# A nanobody against the phenylalanine strand of a PDZ protein

A phenylalanine on a β-strand was the most distinctive residue of this site. It lay among a second phenylalanine, a histidine and several basic side chains, on a PDZ domain-containing protein from Symbiodinium. The binder was a 116-residue nanobody, numbered here sequentially along its chain.

Target sequence: MADTGRTLGEEFDVMLSGGSGKWRLGAFTFKEHNGLRIAAIHSTGALCDWNKAHPEKQVKAGDLLVEIDSQKPEGGMRGNGKELYEELLRVPRPCRLVIGAGPLHVG

Starting nanobody: EVQLVESGGGQVETGGSLRLSCQASGSLSSLDEVAWFRQRPGKEREFVATIEIGDGSTTYGSSVKGRFTISRDNAKSTVYLQMNSLKPEDTAVYYCYAESPRDNSWGQGTQVTVSS

The two are predicted to dock like this:
Amino acid sequence: MADTGRTLGEEFDVMLSGGSGKWRLGAFTFKEHNGLRIAAIHSTGALCDWNKAHPEKQVKAGDLLVEIDSQKPEGGMRGNGKELYEELLRVPRPCRLVIGAGPLHVG
Amino acid sequence: EVQLVESGGGQVETGGSLRLSCQASGSLSSLDEVAWFRQRPGKEREFVATIEIGDGSTTYGSSVKGRFTISRDNAKSTVYLQMNSLKPEDTAVYYCYAESPRDNSWGQGTQVTVSS
């Protein structure tokens, strides 16, 4: 119950910096109808690196990925979990992720 | 599409051990990651452990770290979950889940019951 500062569904940005070669988000996810649920964060990968660098703005298990914004002129992509998962497989860095604060781990 | 079949569930006493198997219908090398989840009575599925097929990296849920070990046998196209020091709160249906670039698949689940 220590997570008292987060509002359910409040969105925040995660900026994944550029890097060479292939990259991984570093999270195990579930495909949901309204986004891609972060089920677990791996000990390595882009989200782990983000969390280390941004202790006040961490992604947590239970959060929902709702948008991926590549640098393409089309702007960000919002979609269901399947669409977002497929976009993660092809999106290059740098990219911006929009994360909705979900209920913290309740199960 | 990959098919997953879990096996090895059953009833065991507190402190006991059990090994679950998840056999995939194709080569594990076609998969990105294989994970175990569990669903306790009245609760949502929760993460247990995962193994990244490419480099063998593993990640564990906090409630099972140190007690459970995920591993794989590429020749048998099988991922294992070795569960040691079992507790009544480990009672759940355990599911295998595989991710690949094109699809993702759940197994049917296998029941683990840990008696006091």

All structures and binding effects described here were computed rather than measured.

In the starting model, the nanobody's E33, A35, F37 and Y97 gathered around that phenylalanine, the target's F28, while F37 and W106 covered the target's F30. The nanobody's E52 and E99 formed salt bridges with the target's R24 and K31, respectively. Each variant was made from the incumbent, the best design so far, and compared with it. All edits were to the nanobody.

## E52→D and T59→Y

The CDR2 edits E52→D and T59→Y came out behind in the prediction. E52 had paired with the target's R24, and T59 had rested against its H42. Aspartate keeps the charge with less reach, while tyrosine needs much more room. Either could have been responsible, and the variant had no reliable binding pose to inspect.

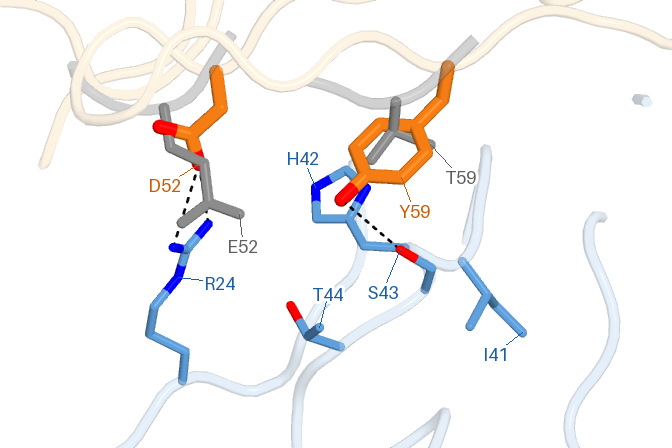
T59→Y and E52→D near the target's R24, H42 and S43, with old side chains gray, new ones orange and target residues blue. Only one of the repeated predictions is pictured each time, with dashes for its possible hydrogen bonds; the text counts only contacts that most of the models share.

## E33→L and E52→D

The calculation disfavored E33→L with E52→D. In CDR1, E33 had lain against the target's F28 and hydrogen-bonded to its H42. Leucine cannot make that bond, and the shorter acid at 52 may have weakened the link to R24. No convincing complex emerged.

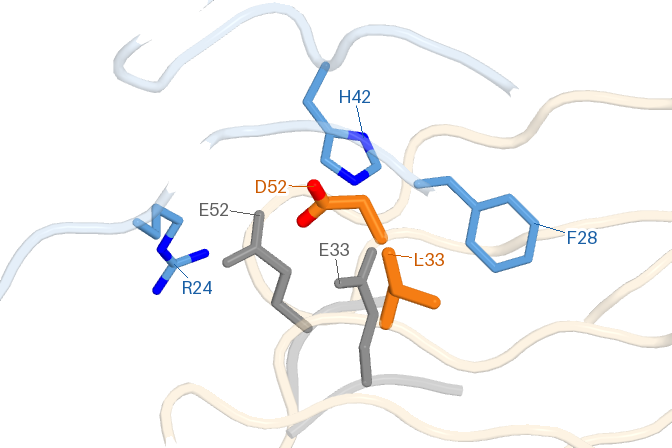
E33→L and E52→D beside the target's R24, F28 and H42.

## E33→L and N104→P

Pairing E33→L with N104→P in CDR3 also fell behind in the prediction, with placement uncertain. N104 had only grazed the target's K31, but proline could have constrained the loop, in addition to the hydrogen bond forfeited at 33.

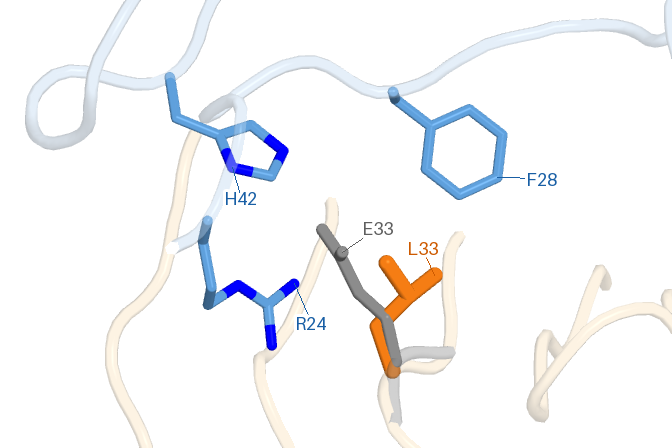
E33→L near the target's R24, F28 and H42, with the variant laid onto the earlier pose.

## E52→S and E99→K

E52→S with E99→K was disfavored by the calculation. These edits removed the acidic partners of the target's R24 and K31 and introduced a positive charge where K31 could repel it. That was a plausible cause, though no dependable pose was available to confirm it.

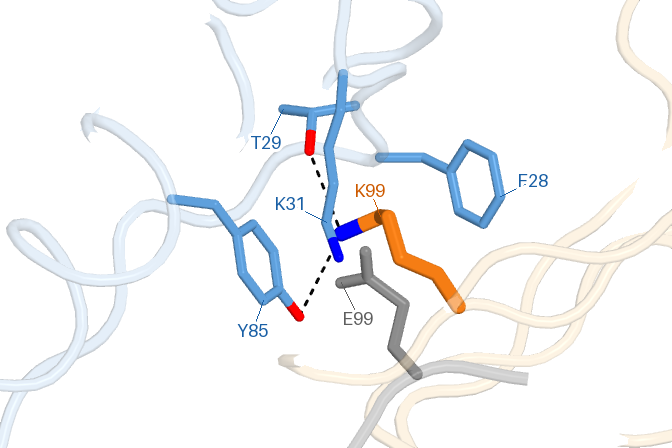
E99→K among the target's F28, T29, K31 and Y85.

## E33→P and T50→W

With E33→P and T50→W, the variant came out behind in the prediction and lacked a settled pose. Proline removed the group that had bonded to the target's H42. Tryptophan may have crowded a spot in CDR2 where threonine had only brushed F28 and H42. The starting design remained the incumbent.

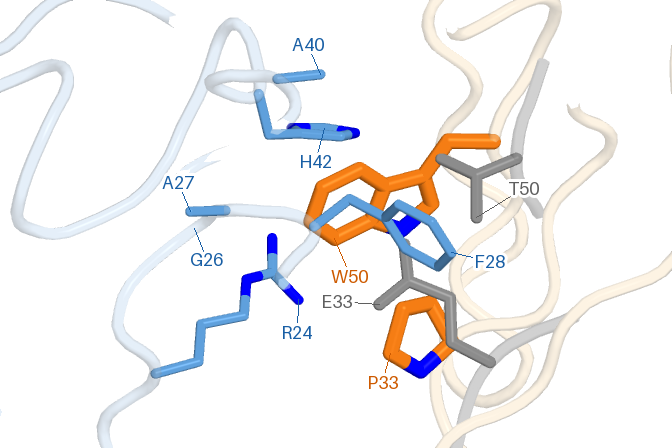
T50→W and E33→P near the target's R24, F28, A40 and H42.

## T50→S and Y97→L

T50→S with Y97→L came out ahead in the prediction and became the incumbent. In CDR3, Y97 had contacted the target's F28, whereas leucine reached both F28 and F30, suggesting that a compact hydrophobic side chain fitted these rings better. S50 retained only a faint contact with H42. The nanobody's E99 gave up its salt bridge to K31, but it and N104 gained hydrogen bonds to the backbone of the target's T29.

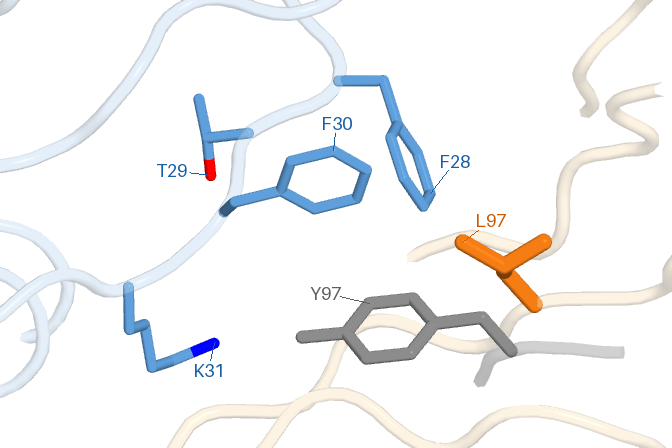
Y97→L beside the target's F28, T29, F30 and K31.

## S50→T

The calculation favored the reversion S50→T, which was carried forward. Restoring the methyl group recovered a light touch on the target's F28, a small change that hardly explained the result. The incumbent now differed from the start only by Y97→L, so the leucine was an advantage in its own right.

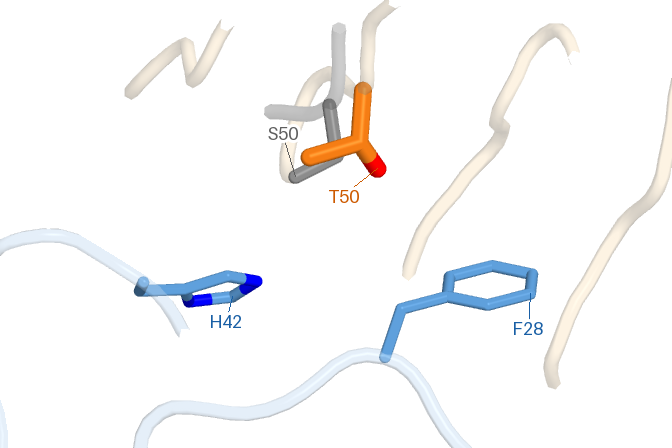
S50→T near the target's F28 and H42.

## T59→S and L97→S

T59→S with L97→S landed far behind in the prediction. Both edits trimmed away nonpolar surface, which had met the target's H42 from position 59 and its F28 and F30 from position 97. Lost packing was a likely reason, but the variant could not be placed with confidence.

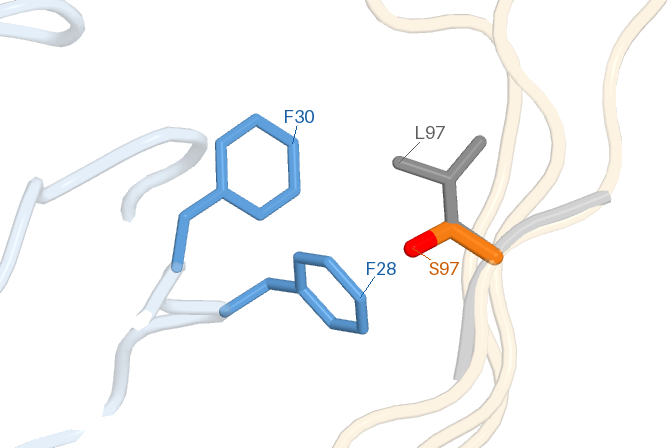
L97→S by the target's F28 and F30, with the variant laid onto the earlier pose.

## A35→W and S100→D

A35→W in CDR1 with S100→D in CDR3 was strongly favored by the calculation and became the incumbent. Alanine had reached only the target's F28, while the broad indole spread across G26, A27, F28, A40 and H42. D100 kept serine's backbone hydrogen bond to the target's K31, added a bond to the K31 backbone, and packed against F28 and F30.

The pose shifted as well. The nanobody's E33 left F28 and H42 to form a salt bridge with R24, and its D32 traded a hydrogen bond to the target's Y85 for contact with R24. This comparison alone could not divide the credit between the edits.

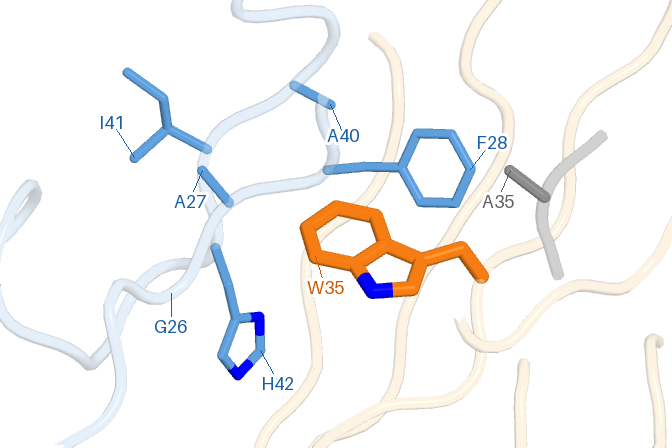
A35→W among the target's G26, A27, F28, A40 and H42.

## E52→I and D55→Y

The prediction put E52→I with D55→Y far behind, without a trustworthy pose. E52 now lay against the target's R24 and H42, while D55, also in CDR2, had no lasting contact. Removing both acids may have made the loop a poorer match for this basic patch.

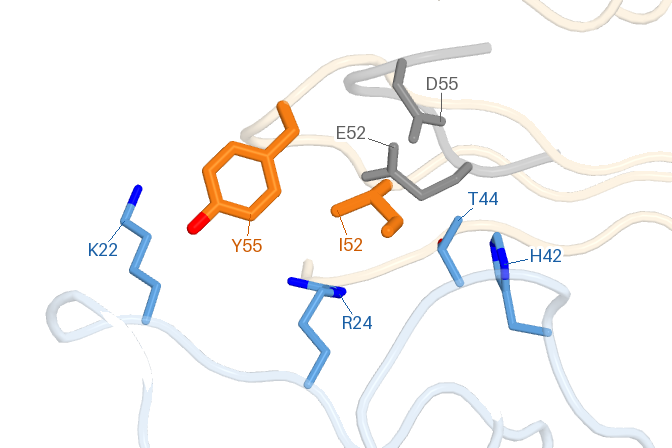
E52→I and D55→Y near the target's K22, R24, H42 and T44.

## S57→K and L97→N

S57→K with L97→N was heavily disfavored by the calculation. In CDR2, S57 had bonded to the target's H42 through its backbone, which lysine could in principle also do. Asparagine replaced leucine's hydrophobic contact on F28 with a polar amide. With the pose unresolved, the cause remained open.

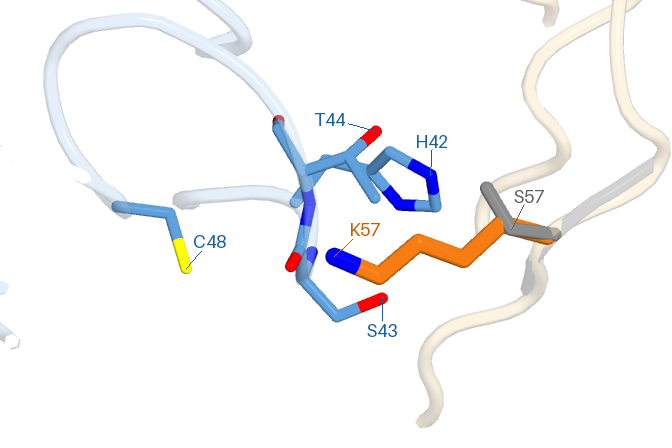
S57→K near the target's H42, S43 and T44, with the variant laid onto the earlier pose.

## E33→N

E33→N alone came out far behind in the prediction and yielded no reliable complex. Glutamate had both packed against the target's R24 and paired with its charge. Asparagine is shorter and neutral, so reach, charge or both appeared to matter.

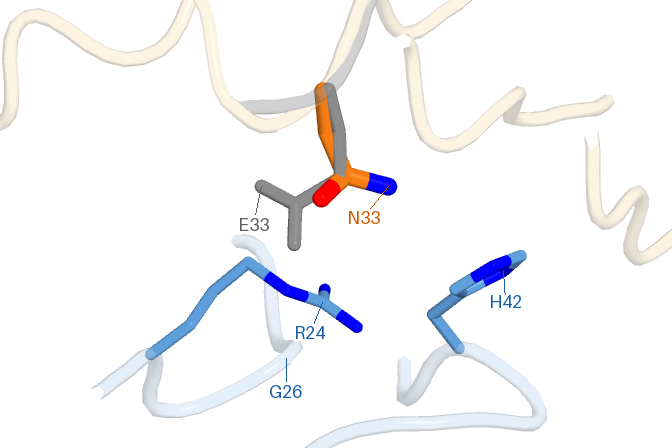
E33→N near the target's R24, G26 and H42, with the variant laid onto the earlier pose.

## E33→N and L97→N

Combining E33→N with L97→N again drew strong disfavor from the calculation, and the pose stayed uncertain. It removed both the acid facing the target's R24 and the leucine on its F28. Since E33→N was already costly, this revealed little about position 97.

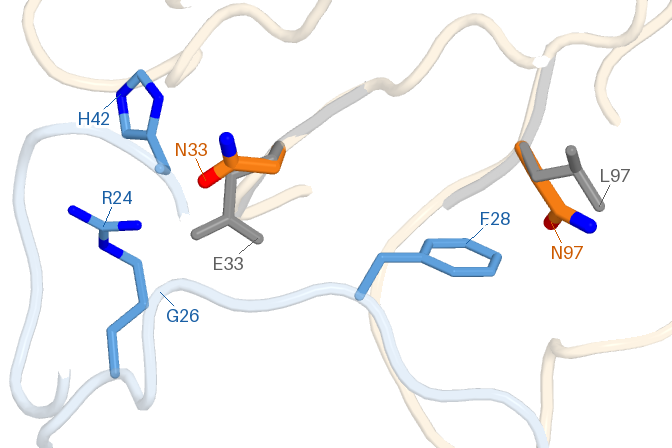
E33→N and L97→N near the target's R24, F28 and H42, with the variant laid onto the earlier pose.

## W35→A

The reversion W35→A finished far behind in the prediction. Contact from position 35 shrank to the target's F28, and the pose shifted. The nanobody's E33 returned to F28 and H42, and E52 resumed the salt bridge with R24. Because D100 was still present, this isolated the tryptophan's contribution, which probably lay in both covering the surface and setting the orientation.

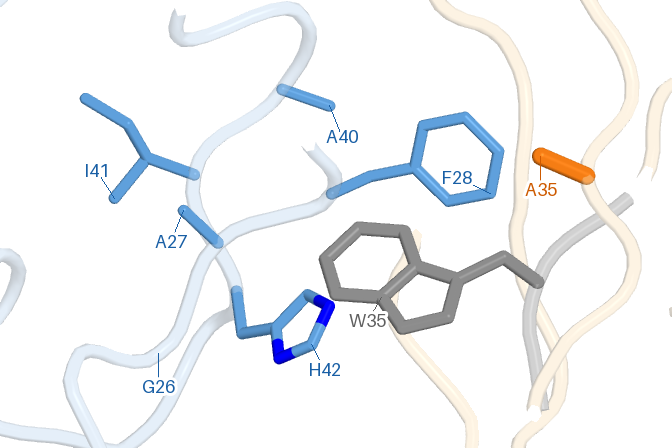
W35→A beside the target's G26, A27, F28, A40 and H42.

## W35→A and L97→Y

The calculation strongly disfavored W35→A with L97→Y. The variant surrendered the indole's broad contact and restored the bulkier residue beside the target's F28. Unlike W35→A alone, it had no credible pose, consistent with leucine fitting better than tyrosine.

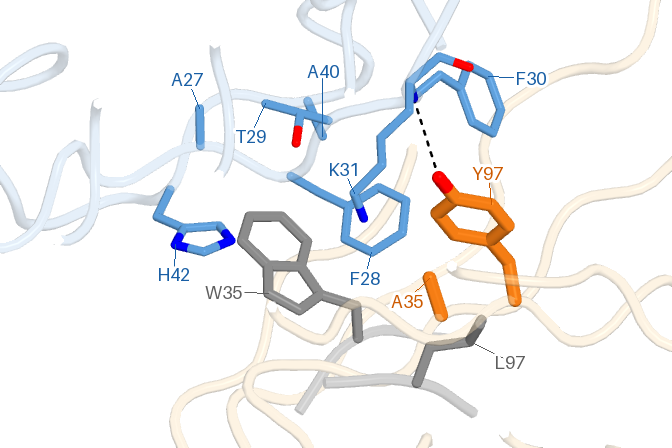
W35→A and L97→Y near the target's F28, F30, A40 and H42.

## T58→I and D100→N

T58→I with D100→N came out well behind in the prediction. In CDR2, T58 had made a backbone hydrogen bond to the target's S43, whereas isoleucine merely skimmed H42 and S43. N100 kept its backbone bond to K31 but lost aspartate's additional bond and its packing on F28 and F30.

The nanobody's N104 gained contact with K31, but its F37 left F30, and its R102 lost contact with the target's K82 and a salt bridge to E86. Both edited sites had loosened, so neither edit could be singled out.

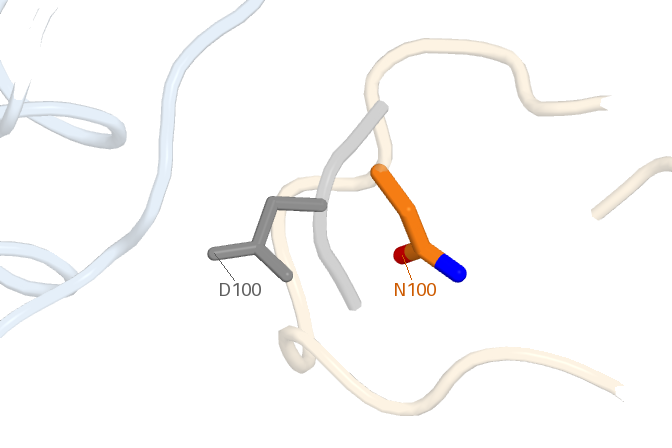
D100→N with the old binder laid onto the new pose and no target residue close enough to be drawn.

## What the target asked of a binder

The best design carried A35→W, Y97→L and S100→D. It came out far ahead of the start in the prediction, with a confidently modelled interface.

Final nanobody: EVQLVESGGGQVETGGSLRLSCQASGSLSSLDEVWWFRQRPGKEREFVATIEIGDGSTTYGSSVKGRFTISRDNAKSTVYLQMNSLKPEDTAVYYCLAEDPRDNSWGQGTQVTVSS

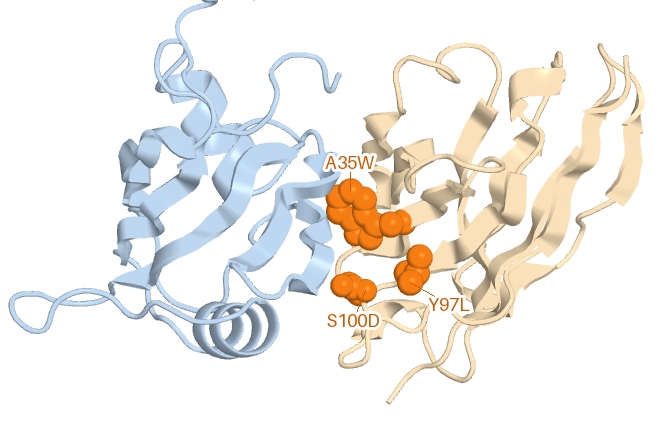
The whole final complex, with the target pale blue, the binder pale orange and side chains that differ from the start as orange spheres.

The predictions favored hydrophobic cover over the target's F28 and F30: a broad tryptophan at nanobody position 35 and a compact leucine at 97, beside the framework's F37 and W106. Around this core they favored glutamate at 33 facing R24, and threonine over serine at 50 beside H42.

Other features of the preferred model were never tested singly. The nanobody's E52 lay against R24 and H42, its S57, T58 and T59 hydrogen-bonded along H42 and S43, and its D100 held the K31 backbone. Its E99 and R102 met Y85 and E86 on the target's helix.

The clearest changes to avoid were shrinking W35 to alanine and replacing E33 with asparagine. Variants with a small polar residue at 97, or any tested substitute for E52, were also disfavored, though always in company with another edit.